Mutating a nanobody against a DUF3293 protein

The target is a DUF3293 domain-containing protein from an unclassified Thioalkalivibrio.

Target sequence: MLLRIGQRDPRLEAAVQAQGVKQASLLTAWNPRSDPLPEPENRARQARLERELAQAGWRCWPTVHRDPAGRWADEPGCCVLGMGAAELDTWMVGFDQNAAVVIEPPGTPRLVWHPALRSAG

Starting nanobody, numbered sequentially along the chain: QVQLVESGGGVVQAGGSLRLSCAASGSTYKIGIMAWYRQAPGNVRRLVAAISVRTDLINYEDSVRGRFTISRDNAENTVSLQMNSLKPEDTAIYYCNVFSSDSVNYKTGRSWGQGTQVTVSS

All structures and outcomes here are predictions, untested by experiment.

1. With the starting nanobody as the parent sequence, what does D56Q in CDR2 do? Result: The mutant comes out behind in the prediction. Glutamine removes a negative charge, but neither version docks in a reliable orientation, so contacts cannot tell us why.

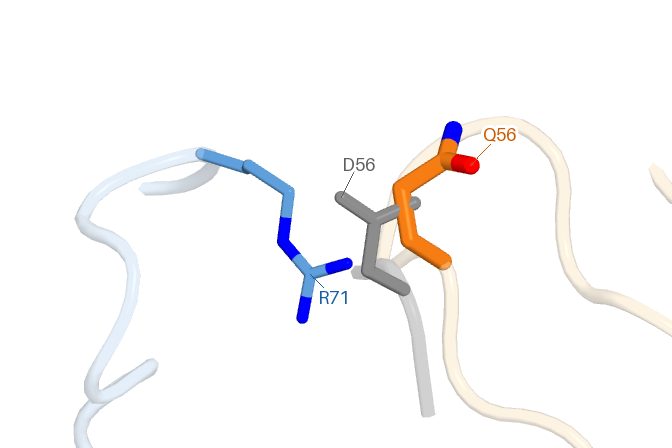
D56Q near target R71, with the old side chain in gray, the new one in orange and the target's residues in blue. Each close-up shows one of several predicted models, with close polar atoms joined by dashes; some don't hold up in repeat predictions, and the text doesn't count them.

2. What about L57V, one position along? Result: It is a predicted loss. Valine is shorter than leucine and branches closer to the backbone, though with both placements uncertain, no contact can be blamed.

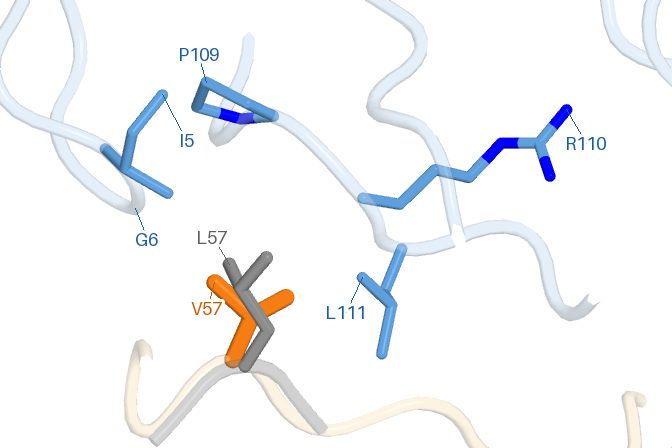
L57V near target I5, G6 and L111, with the old binder overlaid on the new pose.

3. How does I33V in CDR1 fare? Result: It scores below the parent sequence. The side chain loses just one methyl group, and the model still cannot settle where the nanobody sits.

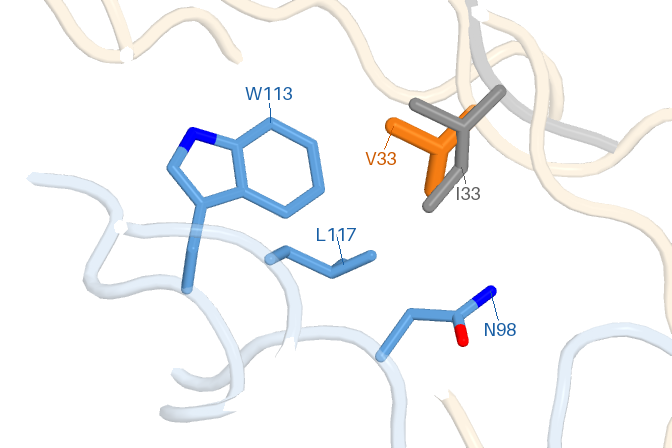
I33V with target N98, W113 and L117.

4. What if CDR2 takes S52G, D56N and L57V together? Result: The combination is expected to hurt. It removes a hydroxyl, neutralizes a charge and shortens a hydrophobic side chain. No dependable complex emerges to explain the loss.

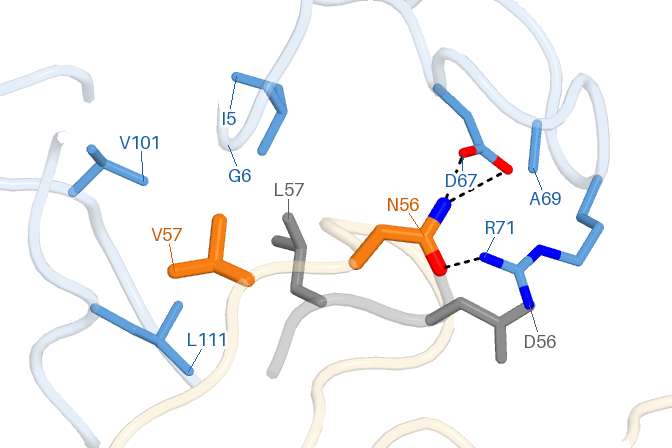
L57V and D56N near target I5, D67, R71 and L111.

5. Suppose position 57 becomes aromatic, with L57F? Result: This mutant is expected to be a weaker binder. Leucine outperforms both a smaller and a larger hydrophobic replacement, although the docking remains too doubtful to say why.

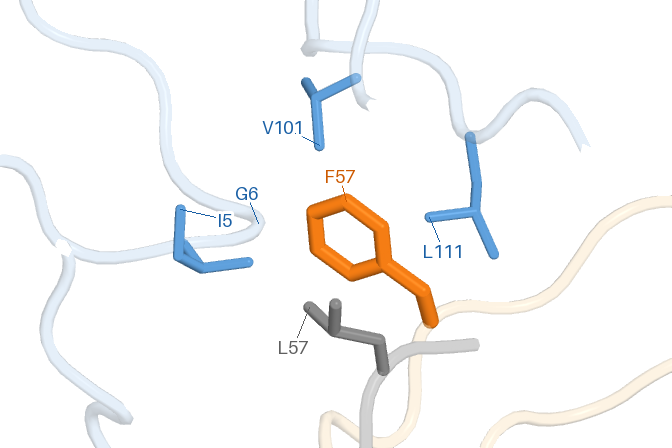
L57F beside target I5, G6, V101 and L111.

6. What happens with S52D in CDR2 plus S100Y and K107N in CDR3? Result: The mutant comes out far ahead in the prediction and becomes the parent sequence. The nanobody now has a well-defined position, in which D52 hydrogen-bonds to target S34 and N98, both in loops. A carboxylate is a good acceptor for their hydroxyl and amide groups, so it may anchor CDR2. Neither Y100 nor N107 touches the target consistently, but the three mutations arrive together and none can take the credit alone.

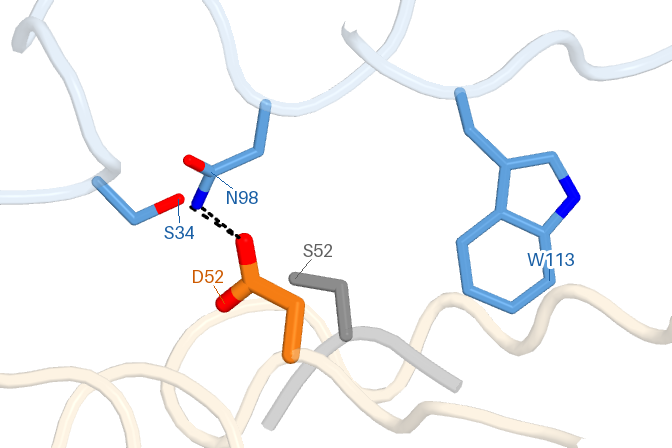
S52D with target S34, N98 and W113.

7. On this new parent sequence, what does S101L in CDR3 do? Result: The prediction is a loss. S101 lies against target D35 and makes a backbone hydrogen bond to target R33, whereas leucine only grazes R33 and S34. Other binder residues gain packing on target W72 and W113, but D52 loses both hydrogen bonds. A bulky nonpolar group probably fits this polar loop poorly.

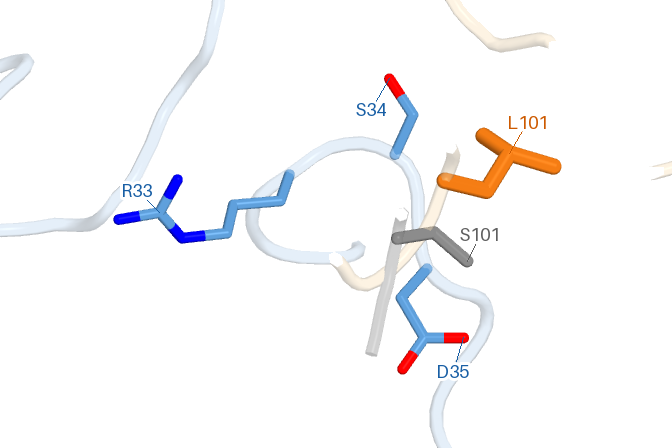
S101L beside target R33, S34 and D35.

8. How do A50G, D52E and R54Y, all in CDR2, work together? Result: They score below the parent sequence. Glycine gives up most of alanine's contact with target W113, although binder I33 now reaches that ring. E52 retains the hydrogen bonds to target S34 and N98. Tyrosine merely brushes target R71 and W72, where arginine offered a salt bridge to target E75 and a hydrogen bond to the S34 backbone. The losses at 50 and 54 are plausible causes, but neither is tested alone.

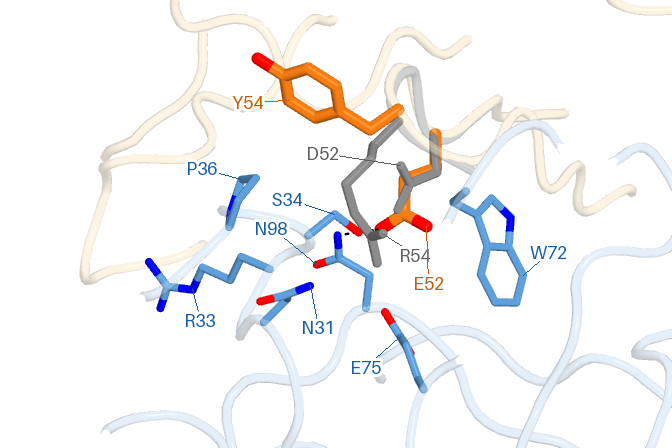
R54Y and D52E among target S34, P36, W72, E75 and N98.

9. What follows from adding a charge to CDR2 with T55E? Result: It is expected to hurt. T55 rests on target W72 and hydrogen-bonds to it through the backbone, while E55 hardly reaches target R71. Binder R54 shifts from target S34 toward R71 and W72. Binder D56 loses its salt bridge to R71 and ends up near the like charge of target D67. The extra acid seems to displace the loop.

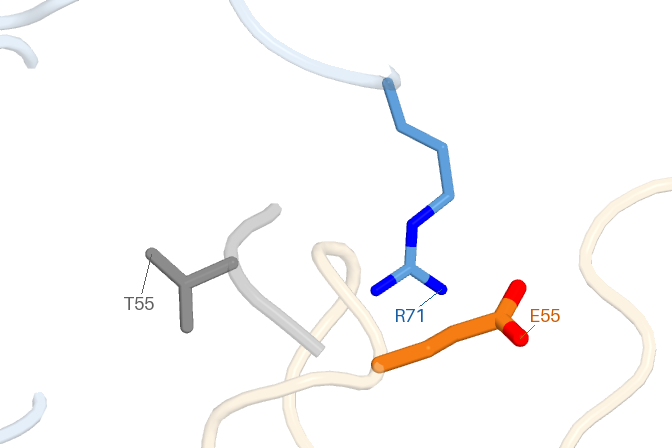
T55E near target R71, with the old binder superimposed on the new pose.

10. And proline in CDR2, with L57P? Result: The predicted loss is large. L57 makes hydrophobic contact with L111 on a target strand, and with proline the nanobody no longer docks reliably. Proline has less reach, restricts the backbone and lacks an amide hydrogen, so both packing and local shape may suffer.

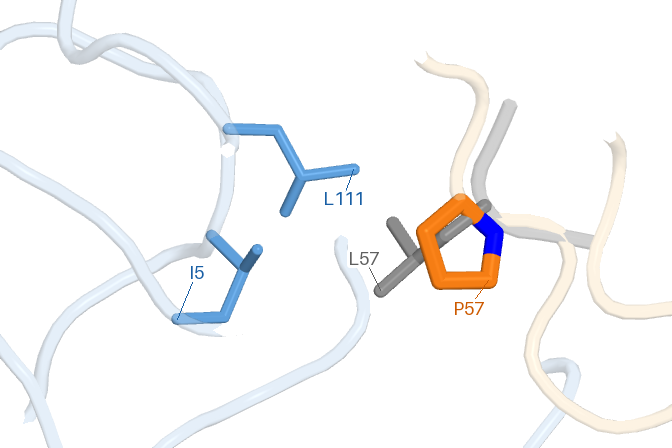
L57P with target I5 and L111.

11. What does the neighboring CDR2 mutation I58F bring? Result: It brings a predicted gain and joins the parent sequence. Isoleucine only skims target L111, and phenylalanine is similarly peripheral to target L111 and W113. However, binder N59 gains a hydrogen bond to the L111 backbone. The ring may act indirectly, by positioning its neighbor.

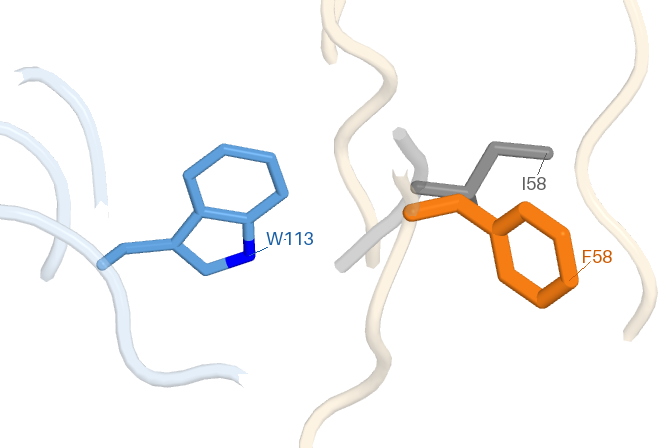
I58F near target W113.

12. What if the next CDR2 residue turns hydrophobic, with N59I? Result: The mutant falls far behind in the prediction. N59 lies against target L111 and W113 and hydrogen-bonds to the L111 backbone. Isoleucine contacts target V112 and W113, but its side chain cannot make that bond, and binder L47 loses contact with W113. Even among hydrophobic side chains, an exposed backbone appears to need a polar partner.

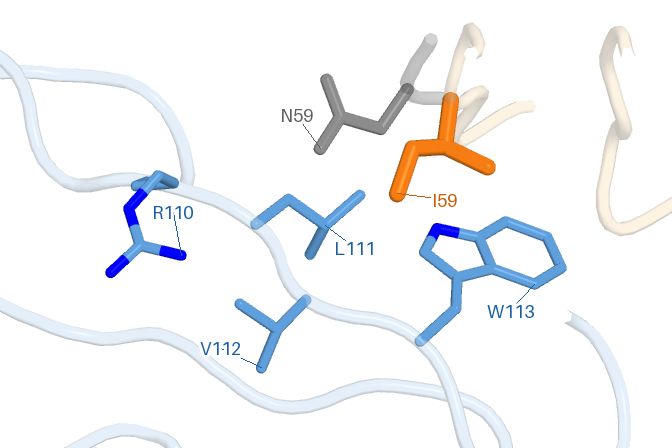
N59I beside target R110, L111, V112 and W113.

13. How does D56Q fare in the present parent sequence? Result: It is expected to help, and it is kept. Glutamine still lies against target R71, although aspartate's salt bridge is gone. The contacts do not explain the gain. The same mutation scores below the starting nanobody in mutant 1, so its effect depends on the surrounding sequence.

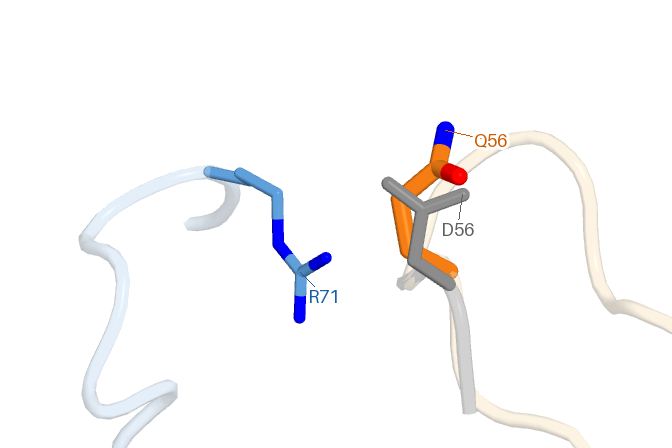
D56Q beside target R71.

14. What about Y100D in CDR3? Result: This mutant is expected to be a much weaker binder. Y100 has no persistent target contact, and aspartate actually adds a backbone hydrogen bond to target R33. Yet the framework loses its hold: Y37 on target L117, V44 on target G121, and the backbone hydrogen bond from R45 to target A120. Tyrosine may support a nanobody shape that allows those contacts.

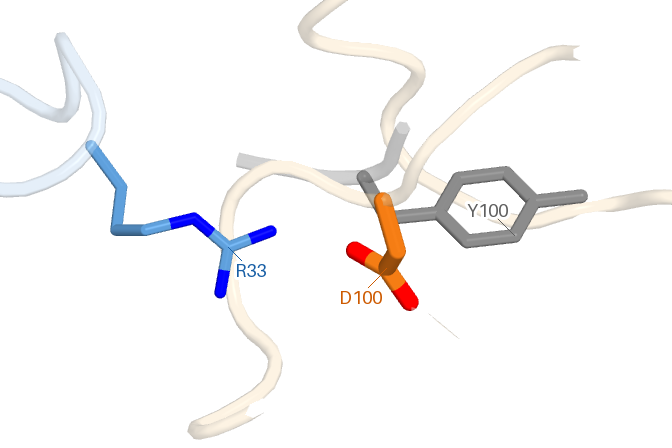
Y100D near target R33.

15. What does Y106P do, further along CDR3? Result: It scores below the parent sequence. Tyrosine spans target R33, H114, A116 and L117 and hydrogen-bonds to target N98, while proline keeps only A116. Binder R54 also trades its salt bridge with target E75 for one with D35, and binder L57 leaves target I5. This mixed polar and nonpolar patch probably suits a large ring with a hydroxyl.

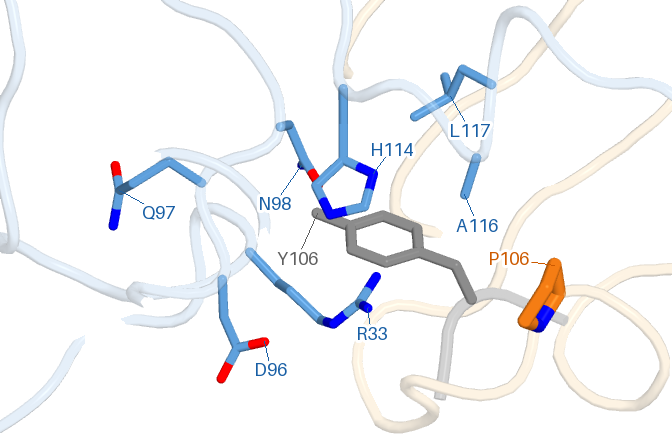
Y106P among target R33, N98, H114, A116 and L117.

The best design carries S52D, D56Q, I58F, S100Y and K107N. It scores far above the starting nanobody, and its interface is predicted with confidence.

Final sequence: QVQLVESGGGVVQAGGSLRLSCAASGSTYKIGIMAWYRQAPGNVRRLVAAIDVRTQLFNYEDSVRGRFTISRDNAENTVSLQMNSLKPEDTAIYYCNVFYSDSVNYNTGRSWGQGTQVTVSS

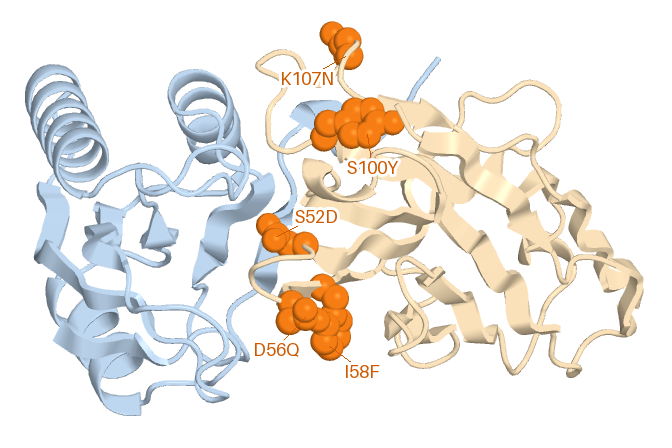
The final complex, with the target in pale blue, the binder in pale orange and the mutated side chains as orange spheres.

So what does this target want? In CDR2, the predictions favor an acceptor such as D52 for target S34 and N98, a positive R54 for target E75, and T55 against target W72. Hydrophobic L57 covers target I5 and L111, and the amide of N59 meets the L111 backbone. In this setting, neutral Q56 and aromatic F58 are preferred.

In CDR3, they favor a small polar S101, the broad ring of Y106, and tyrosine over aspartate at 100. Binder I33, Y37, L47 and F99 gather around target L117, binder A50 meets target W113, and the backbones of framework R45 and L47 pair with target A120 and R118.

The predictions argue against proline at 57 or 106, an acid at 55 or 100, and aliphatic replacements at 59 or 101. In each case the modelled disruption spreads to contacts beyond the mutated residue.